# A minibinder against glutathione-specific gamma-glutamylcyclotransferase

A phenylalanine in a loop marks the binding site on this glutathione-specific gamma-glutamylcyclotransferase from Pseudomonadota. Beside it lie an aspartate and a helix bearing small and charged residues. The starting 73-residue minibinder met this surface with its first two helices.

Target sequence: MTWIFGYGSLIWDPSFAYRDARPACLHGWRRRFWQGSPDHRGIPTAPGRVVTLVEDEAAACWGIAFNVSGSDTNRIFDALDARESGGYVRMSVDIEFADDTCIRATTYLALPDNDNFLGPASTSQIAAQIRECAGRSGHNVDYVLRLASALRDFDVFDEEVHGLEACLKALSDGQ

Starting binder: SVAEDLSDLLEFLAKFLKKGRTEYIDSIPELLEIYYDLTIENIDKMTEEEVEKLMEQIAYVKELIEELKEAQQ

Folding the sequences together gives this model.
């Protein structure tokens, strides 16, 4: 069995066939909009913000674990390596389902030393940046709103994602 | 509207908490502070009735959180 853990755009757009998809939790990591997107959600001189994982022993990150066929594994990971080439690397992690079953999965992580890492900023600063950025995959606002909606669909609340959603909606409605 | 958007988000939180789900509860207090701050920051764009409704919804979500924490003890 091969499991892929998605905590960002893979949740709503895995782009690969899978046999099962289940909510899963990665303990000791926190989802943060600290990775830059100079192409898909922004441009090189005005990069967008997308998610990565940062270590935090007190935190947990909920996402989707996808079960894929062993015969598809090499093709899927080759495609994901290309898709995630903007600073992400493969990482093996232990994830936990809601029934406390633990499995080993592969995820993609943008480490702090990658060239596109933007690092910490306040929720309001990140929201202001996201509001002004668009790239070849669409507006950075759309990335946040899709992630927020997808998390709600499997009953997950994430402070950063849903806080950003509220900030972005408030900025838009202020017009 | 900001009031309508915030009310919808608070209603979804209340529905979630009424299911008795505790596995995702740790993020909700911080999120609720963000919703409260947005209400205050945008109060001039709201009617008195809209503000009152949002404050009641926030209080209700806080109550549901406390009930779930009590049940875990």
């Amino acid at each position: 069995m091969t499991w892929i853990f998605g905590y960002g755009s893979l949740i709503w757009d895995p782009s690969f066939a899978y046999r099962d998809a289940r909510p899963a939790c990665l303990h000791g990591w926190r989802r943060r909009f600290w990775q830059g997107s100079p192409d898909h959600r922004g441009i090189p001189t005005a990069p967008g913000r997308v998610v990565t994982l940062v270590e935090d022993e007190a935190a947990a990150c909920w996402g989707i674990a996808f079960n894929v066929s062993g015969s598809d594994t090499n093709r899927i990971f080759d495609a994901l390596d290309a898709r995630e080439s903007g600073g992400y690397v493969r990482m093996s992690v232990d994830i936990e389902f809601a029934d406390d079953t633990c499995i080993r999965a592969t995820t993609y992580l943008a480490l702090p030393d990658n060239d596109n890492f933007l690092g910490p900023a306040s929720t309001s600063q990140i929201a202001a940046q996201i509001r002004e950025c668009a790239g070849r995959s669409g507006h950075n606002v759309d990335y946040v709103l899709r992630l927020a909606s997808a998390l709600r669909d499997f009953d997950v609340f994430d402070e950063e994602v849903h806080g950003l959603e509220a900030c972005l909606k408030a900025l838009s409605d202020g017009q | 509207s900001v009031a309508e958007d915030l009310s919808d988000l608070l209603e979804f939180l209340a529905k979630f908490l009424k299911k008795g789900r505790t596995e995702y509860i740790d993020s909700i207090p911080e999120l609720l502070e963000i919703y409260y701050d947005l209400t205050i920051e945008n109060i001039d764009k709201m009617t008195e009735e809209e503000v009152e409704k949002l404050m009641e919804q926030i209080a209700y979500v806080k109550e549901l959180i406390e009930e779930l924490k009590e049940a875990q003890q």

All structures and binding outcomes here were computed, not measured. Each variant was compared with the parent, the best design up to that point. Mutations always refer to the binder.

## 1. p.Arg21Lys

Binder Arg21, in the loop between the first two helices, formed a salt bridge with target Asp155. With lysine there, the variant ranked worse and was dropped. It could not be placed reliably on the target, so no contacts explained why keeping the charge was insufficient in this parent.

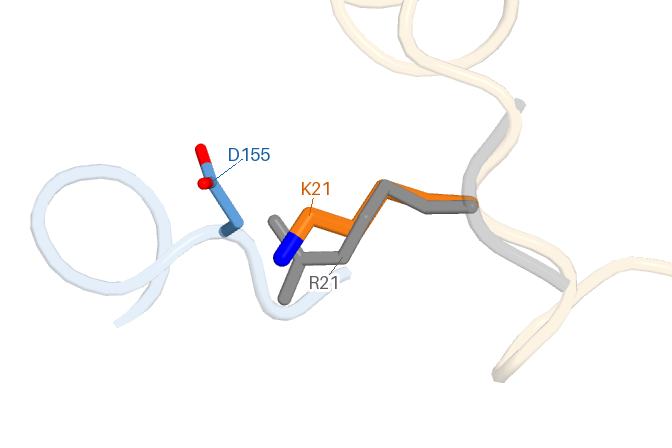
The p.Arg21Lys variant is laid onto the parent's pose near Asp155, with the old side chain gray, the new one orange and target residues blue. Only one of the repeated predictions is pictured each time, with dashes for its possible hydrogen bonds; some don't hold up in repeat predictions, and the text doesn't count them.

## 2. p.Tyr24Phe and p.Glu30Arg

In helix 2, Tyr24 lay against target Trp62, Asp155 and Val156, while Glu30 sat close to the like-charged target Glu159. Predicted affinity rose, and this variant became the parent. Phe24 touched Trp62, Val156 and Phe157, and Arg30 formed a salt bridge with Glu159. Both nonpolar packing and relief of repulsion may have helped, but their effects were not separated.

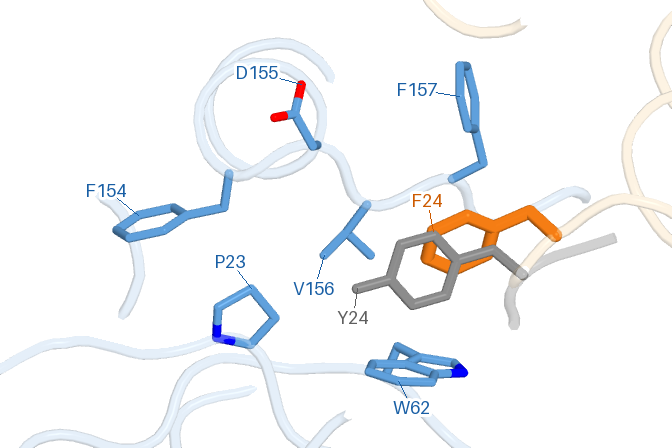
The p.Tyr24Phe site is shown with target Trp62, Asp155, Val156 and Phe157.

## 3. p.Leu9Gly and p.Phe24Tyr

Leu9 in helix 1 rested on target Ala166, and Phe24 on Trp62, Val156 and Phe157. The pair ranked far lower and was discarded. Gly9 made no lasting contact, while Tyr24 kept Phe157 and hydrogen-bonded to Trp62 but left Val156. Glycine removes packing and tends to destabilize helices, though either mutation could have contributed.

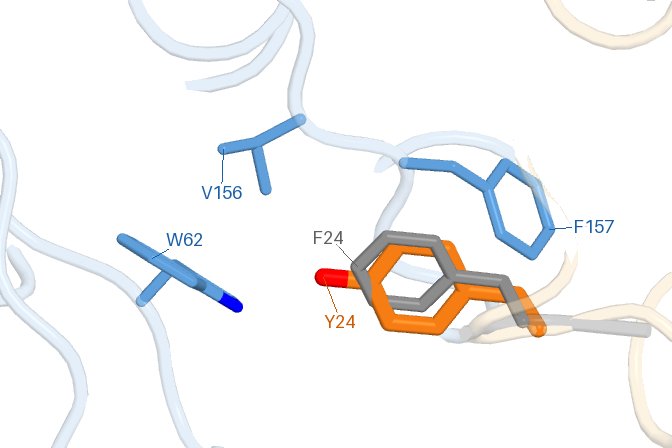
The p.Phe24Tyr site is shown by target Trp62, Val156 and Phe157, with the old binder laid onto the new pose.

## 4. p.Val2Trp

Near the start of helix 1, Val2 touched target Ala170 and Asp173 and made a backbone hydrogen bond to the latter. Tryptophan was inferior by the score, so valine stayed. Trp2 retained only Ala170, and binder Ile34 lost target Gly163. The bulky ring may have disturbed how the binder sat.

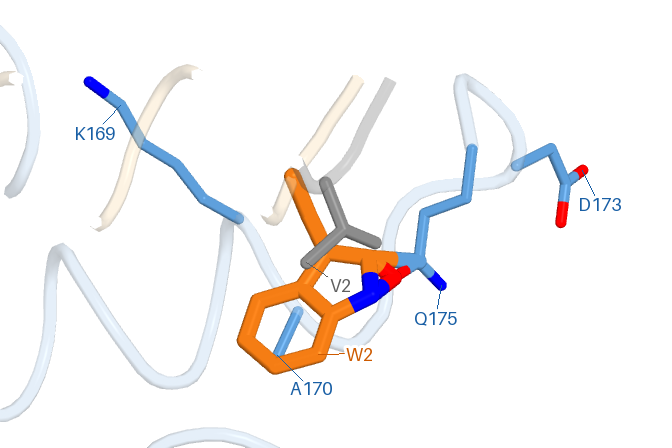
The p.Val2Trp site is shown with target Lys169, Ala170, Asp173 and Gln175.

## 5. p.Ile28Thr

Ile28 in helix 2 leaned on target Phe157. Threonine left the ranking essentially unchanged and was not adopted. Thr28 had no persistent contact and binder Phe12 also left Phe157, but Leu31 reached that ring and Leu9 gained target Glu165. These gains may have offset the losses.

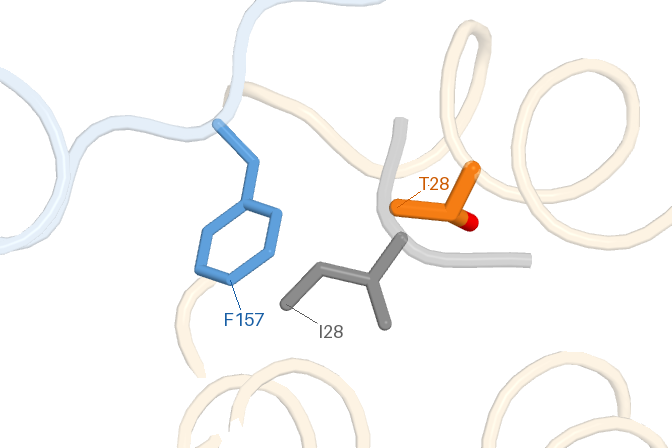
The p.Ile28Thr site is shown beside target Phe157.

## 6. p.Leu31Val

In the parent, Leu31 of helix 2 touched target His162. Valine ranked higher and was carried forward. Val31 met Phe157, Glu159 and Gly163. Binder Phe16 gained target Val156 and Leu38 gained Ala170, although Phe12 lost Phe157. The shorter side chain probably let the helix settle more closely.

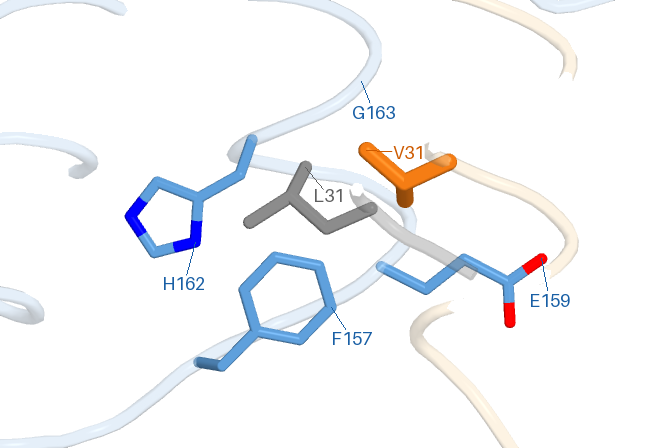
The p.Leu31Val site is shown with target Phe157, Glu159, His162 and Gly163.

## 7. p.Arg21Lys in the current parent

Arg21 now lay against target Asp155 and hydrogen-bonded to its backbone. This time lysine ranked about level, and arginine was retained. Lys21 still touched Asp155, without the hydrogen bond. The cost of this swap apparently depended on the surrounding interface.

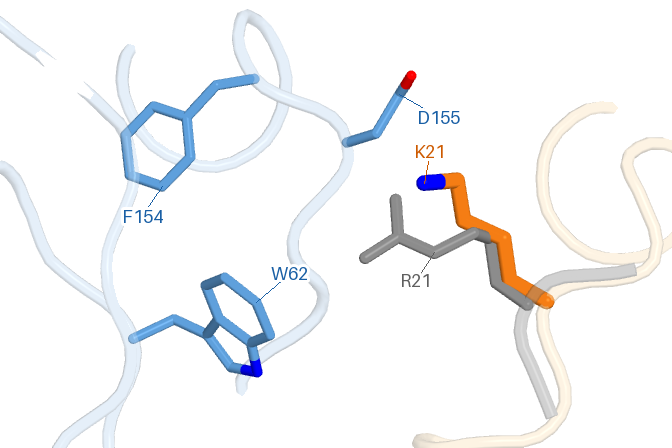
The p.Arg21Lys site is shown with target Trp62, Phe154 and Asp155.

## 8. p.Val31Ile

Val31 sat against target Phe157, Glu159 and Gly163. With isoleucine, predicted affinity fell sharply, and the parent stood. Ile31 kept only Gly163, and binder Phe16 lost target Val156. Since both leucine and isoleucine trailed valine, space here was probably too tight for an extra carbon.

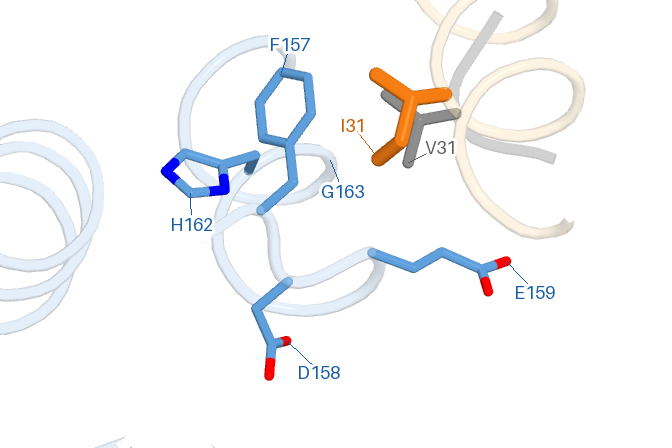
The p.Val31Ile site is shown with target Phe157, Asp158, Glu159, His162 and Gly163.

## 9. p.Tyr35His

Tyr35 in helix 2 covered target Ala166. Histidine was superior by the score and entered the parent. His35 kept that contact, and binder Leu9 gained target Glu165. A smaller ring may have suited the space better, though the contacts changed too little to establish this.

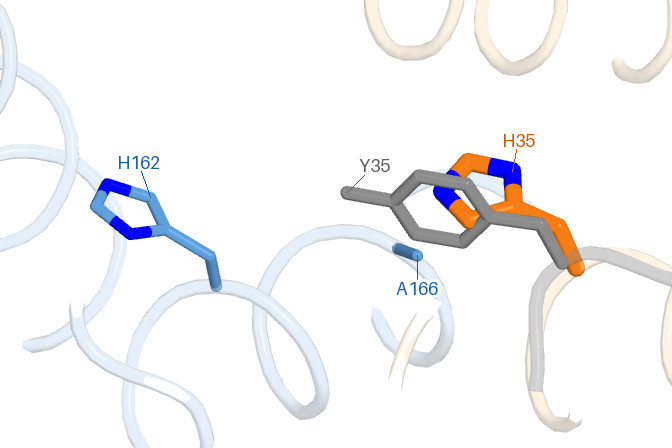
The p.Tyr35His site is shown with target His162 and Ala166.

## 10. p.Leu6Phe

Leu6 in helix 1 also touched target Ala166. The phenylalanine variant ranked much worse and was set aside. Phe6 found no stable contact. Although binder Phe12 regained target Phe157, Val2 lost its packing on Ala170 and Asp173, and Leu9 lost Glu165. The rigid ring may have pushed this end of the helix away.

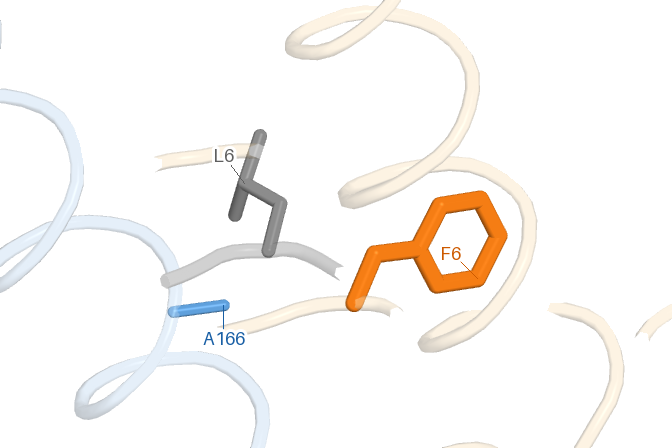
The p.Leu6Phe site is shown beside target Ala166.

## 11. p.Phe12Tyr

Phe12 in helix 1 lay against target Arg152. Tyrosine was expected to enhance affinity and was kept. Tyr12 still touched Arg152, while binder Val2 lost its packing and hydrogen bond with target Asp173, and Arg21 stopped packing on Asp155. A hydroxyl may suit the polar surroundings of an arginine, but the contacts did not explain the gain.

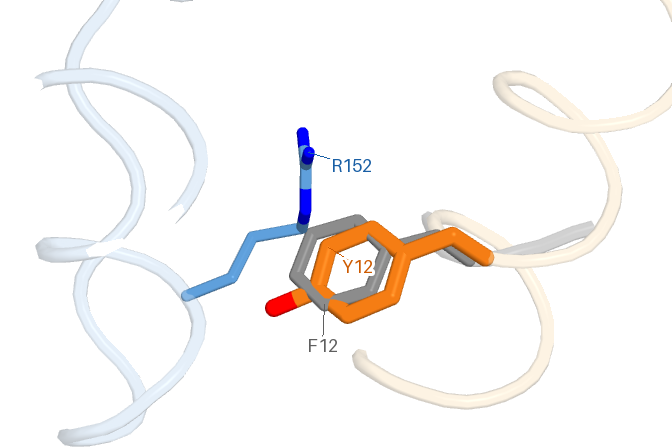
The p.Phe12Tyr site is shown beside target Arg152.

## 12. p.Asn42Asp and p.Lys45Leu

Late in helix 2, Asn42 grazed target Ala170, and Lys45 brushed Ala170 and Ser172. The double mutant ranked far worse and was rejected. No dependable binding arrangement emerged. Both mutations made the binder more negative near target Asp173, which might have mattered, but such faint contacts could not account for the drop.

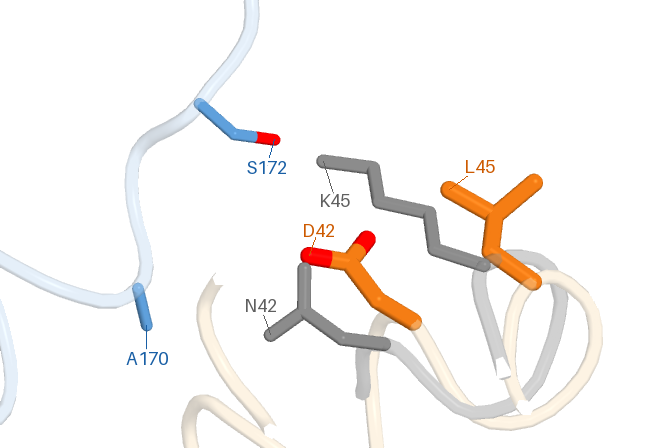
The p.Asn42Asp and p.Lys45Leu variant is laid onto the parent's pose near target Ala170 and Ser172.

## 13. p.Leu13Ser

Leu13 in helix 1 pressed against target Phe157. Serine was expected to reduce affinity greatly, so leucine remained. The variant's position on the target became uncertain. A small polar side chain probably could not replace leucine's nonpolar cover over the ring.

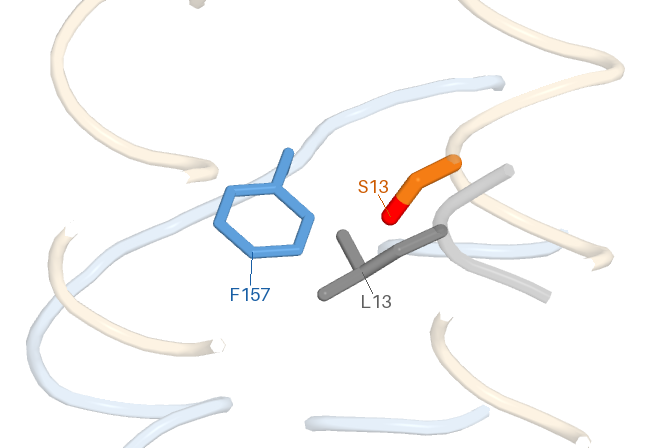
The p.Leu13Ser site is shown beside target Phe157.

## 14. p.Leu9Asn and p.Leu38Met

Leu9 touched target Glu165 and Ala166, while Leu38 in helix 2 spanned Ala166, Cys167 and Ala170. Predicted affinity fell steeply, and neither mutation was kept. Asn9 traded its packing for a hydrogen bond to Lys169, and Met38 retained only Cys167 and Ala170. Both had left Ala166, a plausible cause that could not be assigned to either alone.

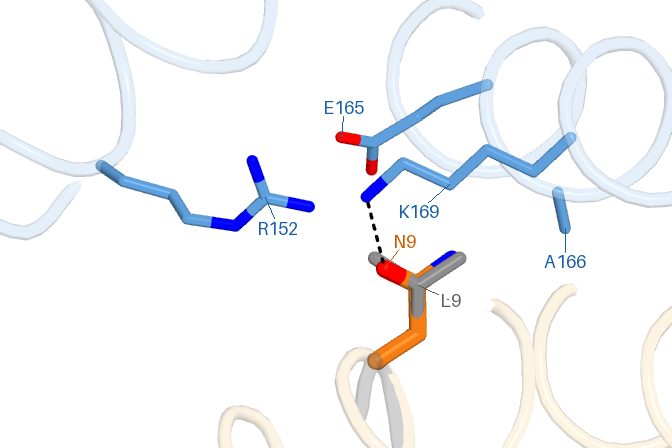
The p.Leu9Asn site is shown with target Arg152, Glu165, Ala166 and Lys169.

## 15. p.Leu38Tyr

Leu38, lying over target Ala166, Cys167 and Ala170, was next changed alone. Tyrosine ranked far below the parent and was abandoned. The binder adopted a different pose, with Tyr38 against target Ile43, Pro44 and Thr45. The original patch probably could not accommodate the large ring.

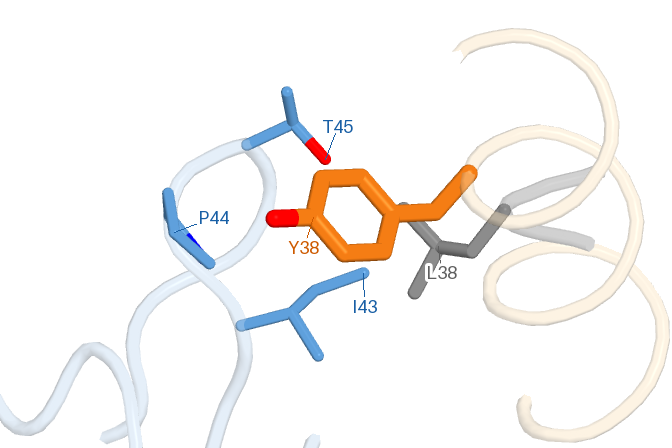
The p.Leu38Tyr site is shown by target Ile43, Pro44 and Thr45, with the old binder laid onto the new pose.

## 16. p.Asp5Lys

Asp5 in helix 1 lay against target Lys169. The charge reversal was markedly inferior by the score, and aspartate stayed. Lys5 touched Lys169 and Ala170 in a shifted pose, which brought binder Glu4 near the like-charged target Asp173. Binder Ile28 lost Phe157, and Val31 lost Gly163. Repulsion between the lysines may have driven the shift.

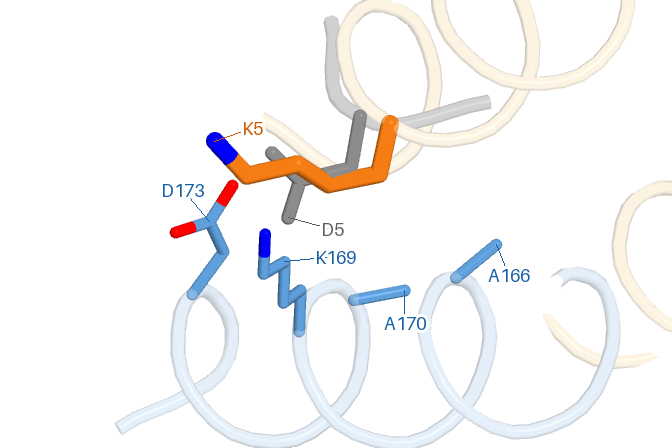
The p.Asp5Lys site is shown by target Ala166, Lys169, Ala170 and Asp173, with the old binder laid onto the new pose.

## 17. p.Ile28Val and p.Pro29Ala

Ile28 touched target Phe157, whereas its helix 2 neighbor Pro29 had no consistent target contact. Together the mutations ranked better and were adopted. Val28 kept Phe157, and Ala29 stayed clear of the target. Binder Leu9 gained target Lys169, Phe16 gained Val156 and Val31 gained His162, while Ile34 lost Thr123. Reduced bulk or a more regular helix could have helped, but neither mutation was tested alone.

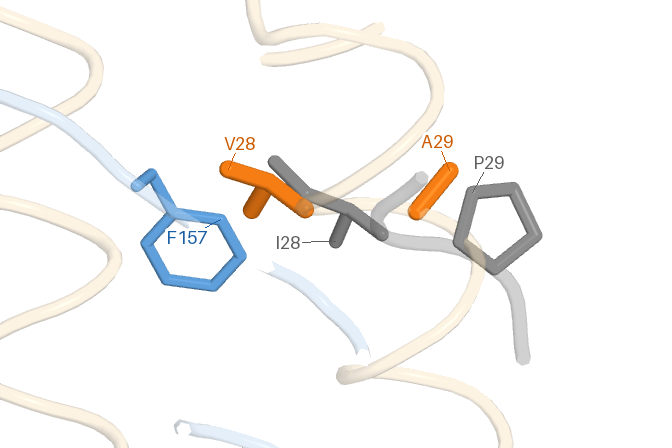
The p.Ile28Val and p.Pro29Ala sites are shown near target Phe157.

## The resulting design

Variant 17 was the best overall, ranking far above the start with a confidently predicted interface. It carried p.Phe12Tyr, p.Tyr24Phe, p.Ile28Val, p.Pro29Ala, p.Glu30Arg, p.Leu31Val and p.Tyr35His.

Final binder: SVAEDLSDLLEYLAKFLKKGRTEFIDSVARVLEIHYDLTIENIDKMTEEEVEKLMEQIAYVKELIEELKEAQQ

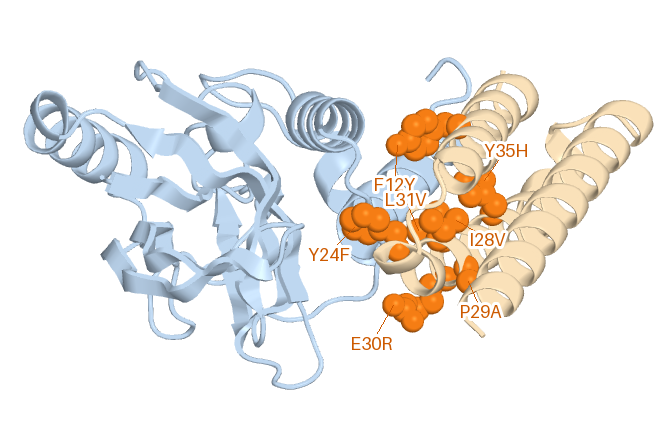
The whole final complex is shown with the target pale blue, the binder pale orange and side chains that differ from the start as orange spheres.

## What the target favored

The predictions favored a largely nonpolar cluster around target Phe157, formed by binder Tyr12, Leu13, Phe16, Phe24, Val28 and Val31. Leucine far outranked serine at position 13, and valine beat both larger side chains at 31. Position 28 was more tolerant, and tyrosine was preferred at 12, beside target Arg152.

Along the target helix, Gly163, Ala166, Cys167 and Ala170 suited aliphatic side chains such as binder Val2, Leu6, Leu9, Ile34 and Leu38, with histidine preferred to tyrosine at 35. Around the edge, the best model paired binder Asp5 with target Lys169, Arg30 with Glu159, and Lys19 and Arg21 with Asp155.

The predictions argued against aromatic rings at binder positions 2, 6 and 38, serine at 13, extra bulk at 31 and lysine at 5. Replacing Leu9 with glycine or asparagine, or changing Asn42 and Lys45, also looked risky, though those mutations were only tried in pairs.